# Reading the interface between a minibinder and an XRE family regulator

The target is a bacterial transcriptional regulator of the XRE family, or possibly one domain of it. Its binding site combines helical surfaces with loops, including a stretch near the N-terminus.

Target sequence: MNGHNEITIEEGGANVYADLGYTDAAEMQRKSQLAGEIARAIKARRLTQEDAATLLGIDQSKVSRITRGQFRGVSEAKLLELVARLGHDVKIVVGPVRRRAGKIELQFA

The binder is a 70-residue minibinder that meets this site with two helices.

Starting binder sequence: SETPEEKFARVLRIAKEARKTLAKIRKKVLKAADKGAKNPEKKDKYDAQIDFLTIQKQNVIADAKNRMSQ

The two are predicted to dock like this:
Amino acid sequence: MNGHNEITIEEGGANVYADLGYTDAAEMQRKSQLAGEIARAIKARRLTQEDAATLLGIDQSKVSRITRGQFRGVSEAKLLELVARLGHDVKIVVGPVRRRAGKIELQFA
Amino acid sequence: SETPEEKFARVLRIAKEARKTLAKIRKKVLKAADKGAKNPEKKDKYDAQIDFLTIQKQNVIADAKNRMSQ
């Protein structure tokens, strides 16, 4: 156990859209995380664009668009479905009520 | 046969390499954002560049975390 403290790469200020002042920054961040995972998983499995399209149930051109960052026109619900088709269990846990507006964050295990 | 000390050195090196790449991506994001502000009619173009760079950032983070856990 020589790691001592966990070495981190980036934390906090990680939401580029919030840093740039986008009104919908939280949603943009979540979509970017989902699209990023789709791109990463396709690469990790060494799937061709055609094989990825078959697995995901979408056109090859849409696979290419999503993996290149063209996720703004894709609903968050659709992106969650695609991540699930790649083998992720997606569980939505609504935490306890707060005395302030809550936050919606996406966390990969 | 990797020792704990060798693992720590490897993890530190992977993290440092990832941080350098992320810093380069952040500079490109800031440049694209500046160009979009100065050229509002091309904002969609620069927003697309920011989105693409954000995907690259997510992949760099995920790839580095995977390599560090090996």

Every structure and every verdict on binding here comes from computation rather than experiment. Each trial mutates the binder and compares the result with the parent sequence, meaning the best design up to that point.

## Helix 2 and the target surface beneath it

Trial 1. Does the variant carrying F52D and A64Q hold on to the target more tightly?

Prediction: Seemingly not; its grip stays similar. Binder Phe52 rests against target Arg68, which aspartate only grazes. At position 64, glutamine replaces a faint contact with target Ile9 by a hydrogen bond to the backbone of target Glu10. The mutations may offset each other, or both may matter little. Neither is kept.

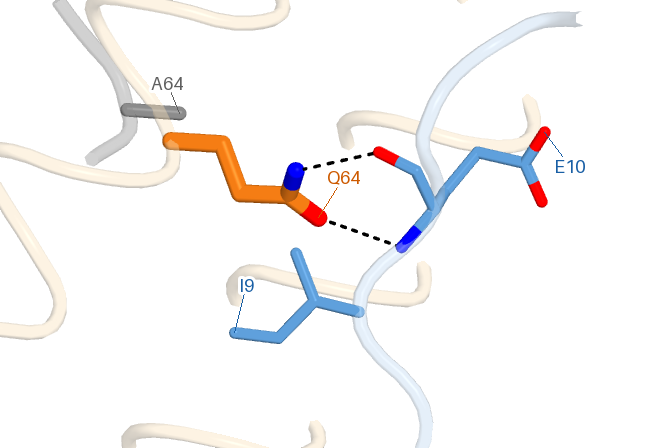
A64Q beside target Ile9 and Glu10, with the old side chain in gray, the new one in orange and target residues in blue. Here and below, any dashes link polar atoms that lie close in one sampled model; some don't hold up in repeat predictions, and the text doesn't count them.

Trial 2. Consider D51E with A62G. Does the pair raise, lower, or preserve binding?

Prediction: Lowers it sharply, and both mutations are dropped. Binder Asp51 hydrogen-bonds to target Tyr17, lies against target Phe71 and forms a salt bridge with target Arg72, while binder Ala62 touches target Arg40. The variant cannot be placed reliably on the target. A longer acid could misalign the polar network, and glycine could destabilize the helix, but the two effects cannot be separated.

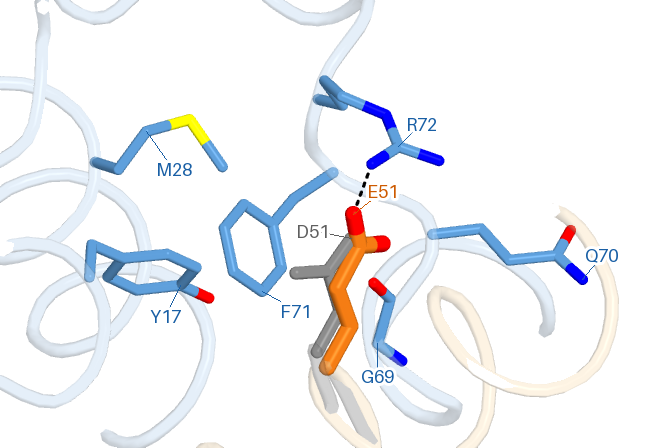
D51E among target residues including Tyr17, Phe71 and Arg72.

Trial 3. How would you describe the impact of F52V on binding?

Prediction: Negligible, most likely, so the parent sequence stands. Valine, like aspartate before it, hardly reaches target Arg68, and binder Val11 and Ile55 also lose some packing. The ring at position 52 apparently contributes little.

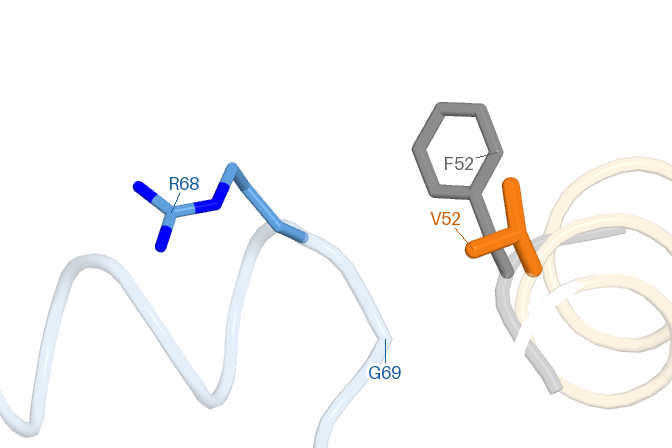
F52V next to target Arg68 and Gly69.

Trial 4. Is complex formation favoured or disfavoured by T54V?

Prediction: Favoured. Binder Thr54 hydrogen-bonds to target Tyr17 and touches target Ser32. Valine has nearly the same shape, with a methyl in place of the hydroxyl, and nestles against target Val16 and Tyr17. Nonpolar contact here seems worth more than the hydrogen bond. T54V joins the parent sequence.

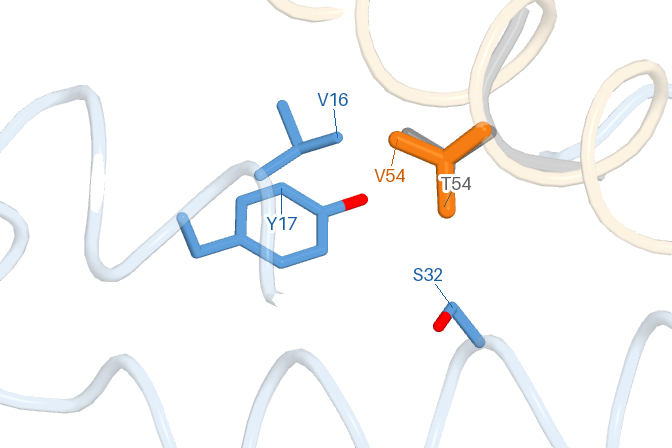
T54V with target Val16, Tyr17 and Ser32.

## The Val16 and Tyr17 patch and the wider interface

Trial 5. Does the V11I variant grip the target more tightly?

Prediction: Seemingly not; its hold is much the same. Binder Val11, on helix 1, leans on target Ile7, whereas isoleucine only brushes it despite being larger. That contact appears dispensable, and the parent sequence is unchanged.

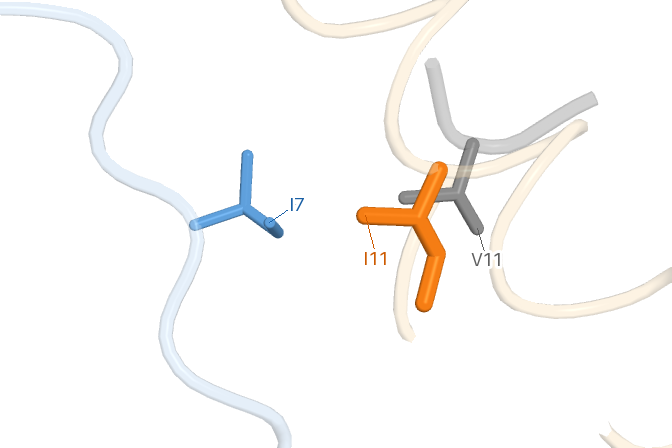
V11I near target Ile7.

Trial 6. Consider N59W. Does it raise, lower, or preserve binding?

Prediction: Lowers it. Binder Asn59 both touches and hydrogen-bonds to target Arg40. Tryptophan spreads over target Ala39 and Arg40 but gives up the bond. The added surface probably fails to repay the loss of a well-placed polar partner, so asparagine stays.

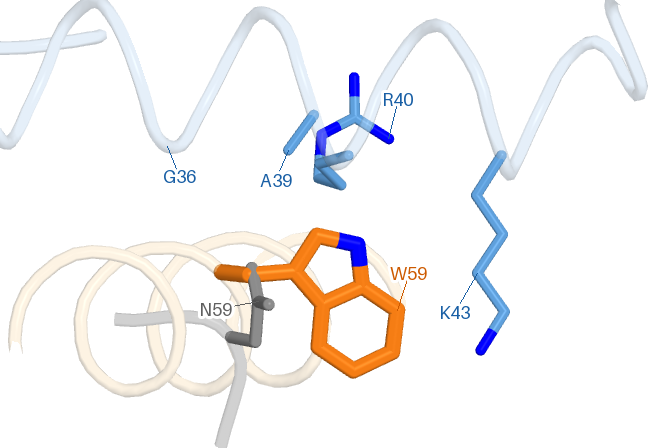
N59W with target Gly36, Ala39, Arg40 and Lys43.

Trial 7. What impact would you expect K57R to have on binding?

Prediction: Negligible, most likely. Both side chains hydrogen-bond to the backbone of target Ala14. Arginine loses lysine's salt bridge with target Glu10 and lies against target Val16, which looks like an even trade. Lysine is retained.

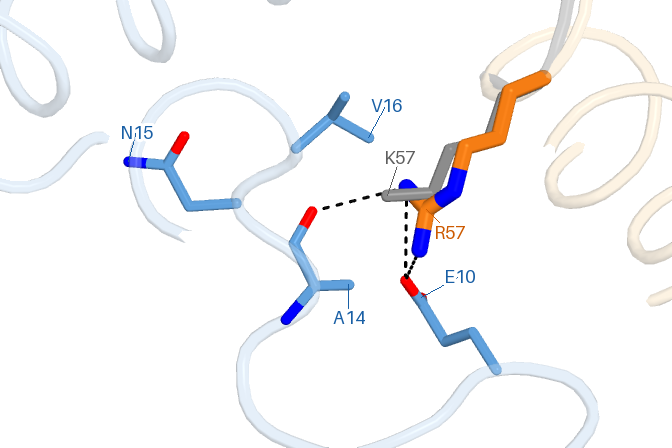
K57R alongside target Glu10, Ala14, Asn15 and Val16.

Trial 8. Is complex formation favoured or disfavoured by V54F?

Prediction: Strongly disfavoured. Binder Val54 fits against target Val16 and Tyr17, but with phenylalanine no dependable arrangement of the complex emerges. The ring is probably too large for a space that accepts threonine and valine. The mutation is discarded.

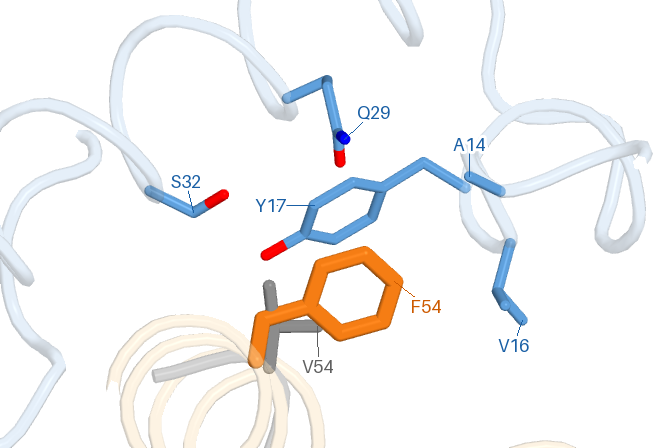
V54F amid target residues including Val16, Tyr17, Gln29 and Ser32.

## Helix 1 and the target's N-terminal region

Trial 9. Does the A33I variant hold the target more tightly?

Prediction: Seemingly not; its grip loosens greatly. Alanine and isoleucine both contact target Leu20, but the variant loses the salt bridge between binder Arg26 and target Asp19. The extra bulk may wedge helix 1 away, although the contacts alone hardly explain so large a drop. Alanine stays.

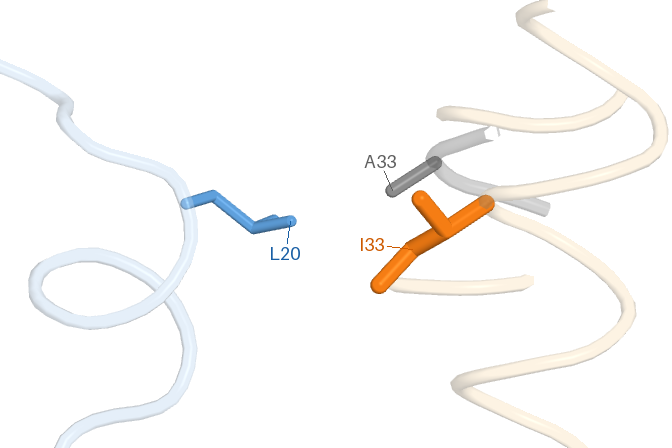
A33I beside target Leu20.

Trial 10. Consider R19Y. Does it raise, lower, or preserve binding?

Prediction: Preserves it. Binder Arg19 hydrogen-bonds to the backbone of target Thr8. Tyrosine bonds to the backbone of target Glu10 instead and sits against target Ile9, while binder Lys57 loses its salt bridge. Either side chain seems able to tether this loop, and the parent sequence keeps arginine.

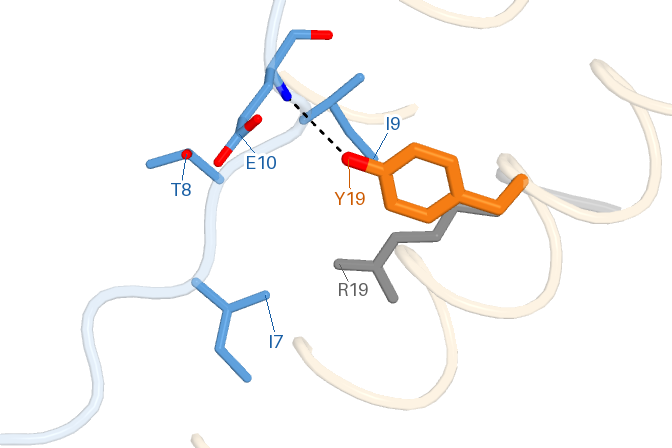
R19Y along target Ile7, Thr8, Ile9 and Glu10.

Trial 11. How would you describe the impact of R19L on binding?

Prediction: Negative, most likely. Leucine makes no lasting contact, and the binder shifts. Binder Phe8 and Leu12 leave target Ile7, and binder Lys57 loses its salt bridge to target Glu10. Taken with the tyrosine result, this suggests that position 19 needs reach and a polar tip to bond with the loop's backbone. Leucine is not kept.

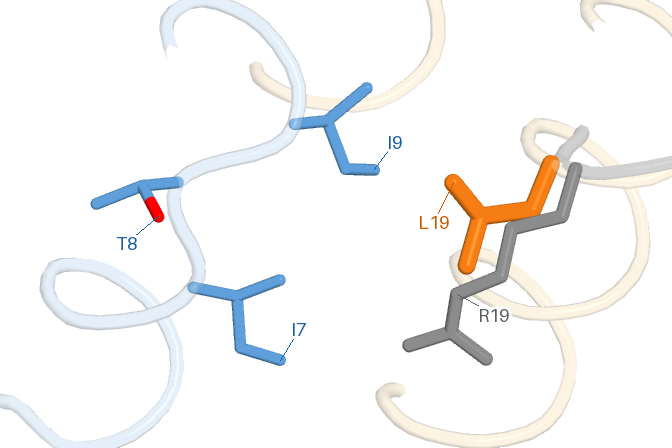
R19L near target Ile7, Thr8 and Ile9.

## The middle of helix 2

Trial 12. Is complex formation favoured or disfavoured by V54L?

Prediction: Disfavoured. Leucine meets target Val16 and Tyr17 just as valine does, yet binder Asp47 loses its salt bridge to target Arg72, and binder Ala62 parts from target Arg40. The longer side chain may nudge the helix, a milder form of the crowding inferred for phenylalanine. Valine remains.

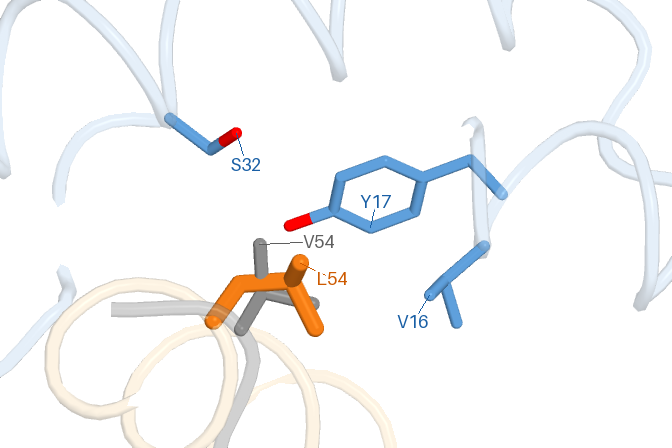
V54L with target Val16, Tyr17 and Ser32.

Trial 13. Does the variant carrying V11N and Q58G hold on more tightly?

Prediction: Seemingly yes. Binder Asn11 only skims target Ile7, where valine made firm contact. Binder Gly58 gives up glutamine's hydrogen bond to target Ser32 and its contact with target Gln33, and just grazes target Arg40. These losses do not explain the gain. Removing a side chain might let the helices settle closer, but neither mutation is tested alone. Both enter the parent sequence.

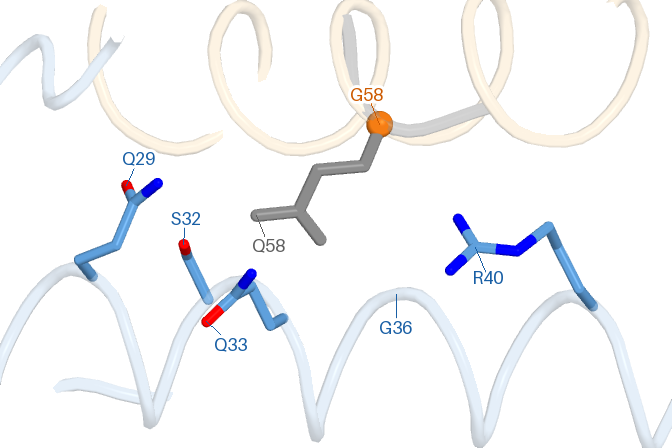
Q58G with target residues including Ser32, Gln33, Gly36 and Arg40.

Trial 14. Consider I55F. Does it raise, lower, or preserve binding?

Prediction: Raises it. Binder Ile55 contacts target Ser32, Ala35, Gly36 and Phe71. Phenylalanine keeps target Ala35 and Gly36 and trades the others for target Ala39, Thr67, Arg68 and Gly69. The small alanines and glycines plausibly leave a hollow that a flat ring fills well. I55F is carried forward.

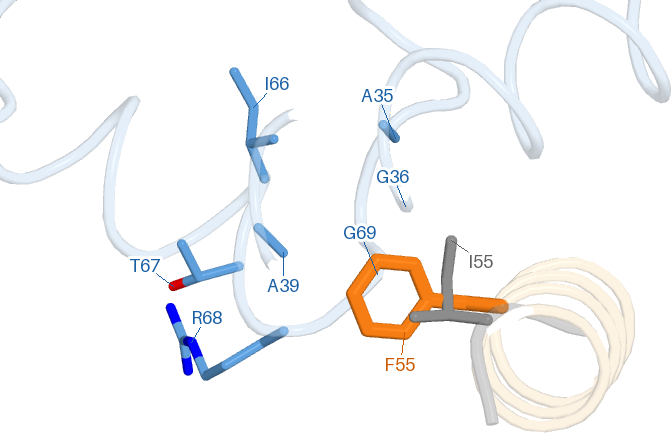
I55F among target residues including Ala35, Gly36, Ala39, Thr67 and Gly69.

## Contacts along both helices

Trial 15. How would you describe the combined impact of F8V and N11I on binding?

Prediction: Negligible, most likely. Binder Phe8 lies against target Ile7, while valine there merely brushes target His4. Binder Ile11, however, now makes the firm contact with target Ile7 that asparagine lacks. One nonpolar contact may stand in for the other. Neither mutation is adopted.

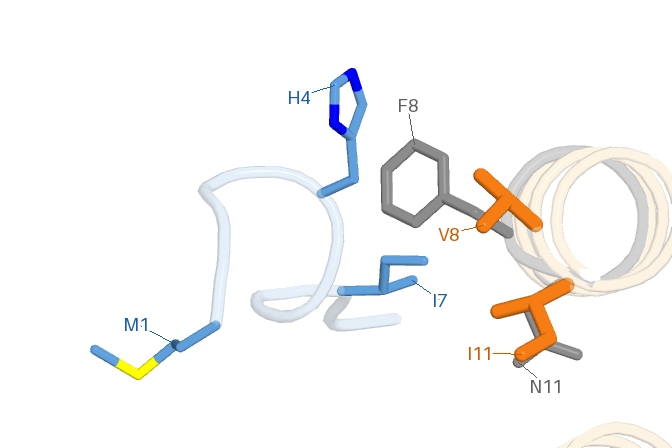
F8V and N11I near target Met1, His4 and Ile7.

Trial 16. Is complex formation favoured or disfavoured by A18F together with K57W?

Prediction: Strongly disfavoured. Binder Ala18 lightly touches target Ile9, and binder Lys57 engages target Glu10 and the backbone of target Ala14. The variant sits differently on the target, with neither new ring in stable contact. Added bulk, the loss of lysine's polar bonds, or both could be responsible. The parent sequence stands.

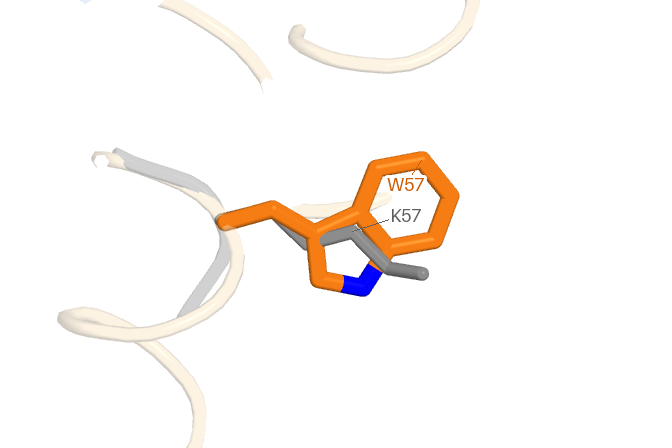
K57W with the old binder laid onto the new pose, and no target residue close enough to draw.

Trial 17. Does the variant with D47V and F55M hold the target more tightly?

Prediction: Seemingly not; its grip loosens. Binder Val47 still touches target Arg72 but cannot make aspartate's hydrogen bond to target Tyr22. Binder Met55 covers much of the ring's footprint, losing target Ala39 and Arg68 and gaining target Phe71. A flexible chain may fill the hollow less well, though either mutation could cause the decline. Both are dropped.

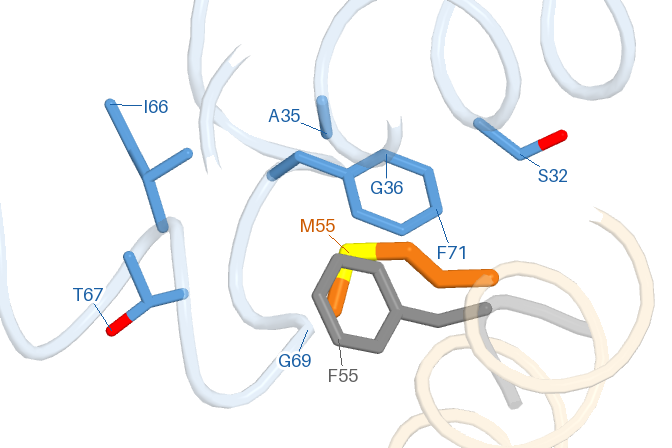
F55M with target residues including Ala35, Gly36, Thr67 and Phe71.

Trial 18. Consider D44E with A64V. Does the pair raise, lower, or preserve binding?

Prediction: Preserves it. Neither acid at position 44 has a lasting partner on the target, and valine at position 64 meets target Ile9 as alanine does. Binder Ala18 and Leu22 gain contact with target Ile9 while binder Met68 loses it, apparently to little net effect. The mutations are not kept.

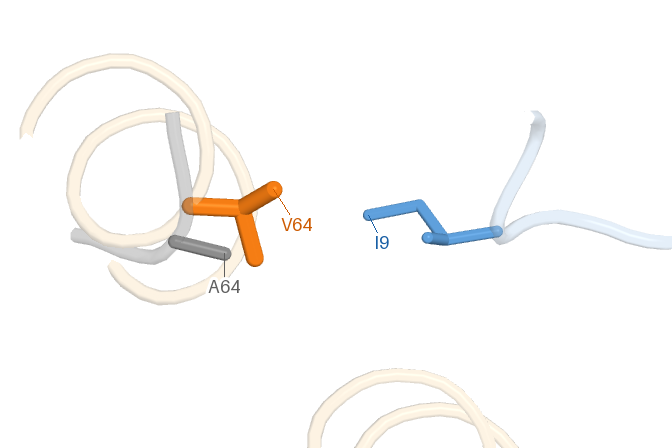
A64V beside target Ile9.

## The whole interface

The best design is the one from trial 14, carrying V11N, T54V, I55F and Q58G. Its predicted binding is far better than that of the starting design, and its interface is modelled with confidence.

Final binder sequence: SETPEEKFARNLRIAKEARKTLAKIRKKVLKAADKGAKNPEKKDKYDAQIDFLVFQKGNVIADAKNRMSQ

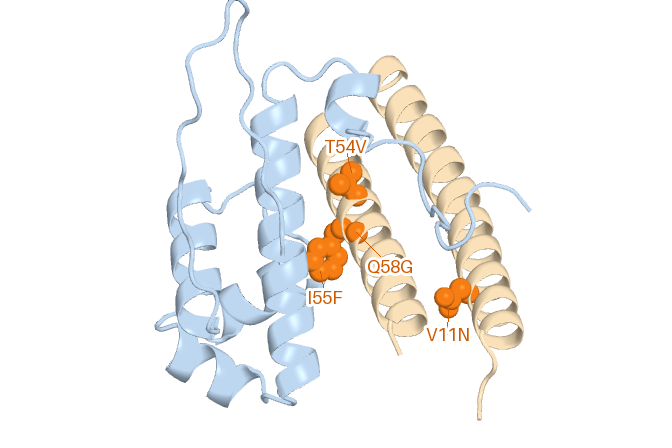
The final complex, with the target in pale blue, the binder in pale orange and the side chains that differ from the start as orange spheres.

The predictions favour a nonpolar centre on helix 2, with each side chain sized to its space. Position 54 does best with a compact valine against target Val16 and Tyr17, ahead of polar threonine and of larger leucine or phenylalanine. Position 55 suits an aromatic ring over target Ala35, Gly36 and Ala39. Glycine at 58 is favoured together with asparagine at 11, though their separate roles are unknown.

Around that centre, the favoured design keeps its polar partners: binder Asp51 for target Tyr17 and Arg72, binder Asp47 for target Tyr22, and binder Asn59 for target Arg40. The evidence for the two aspartates comes only from paired mutations. Positions 19 and 57 suit long side chains that can hydrogen-bond to the target's backbone, namely arginine or tyrosine at 19 and lysine or arginine at 57.

Positions 8, 11, 44, 52 and 64 appear tolerant of the changes tried. The predictions argue against extra bulk at 33 or 54, leucine at 19, tryptophan at 59, and large rings placed at 18 and 57 together.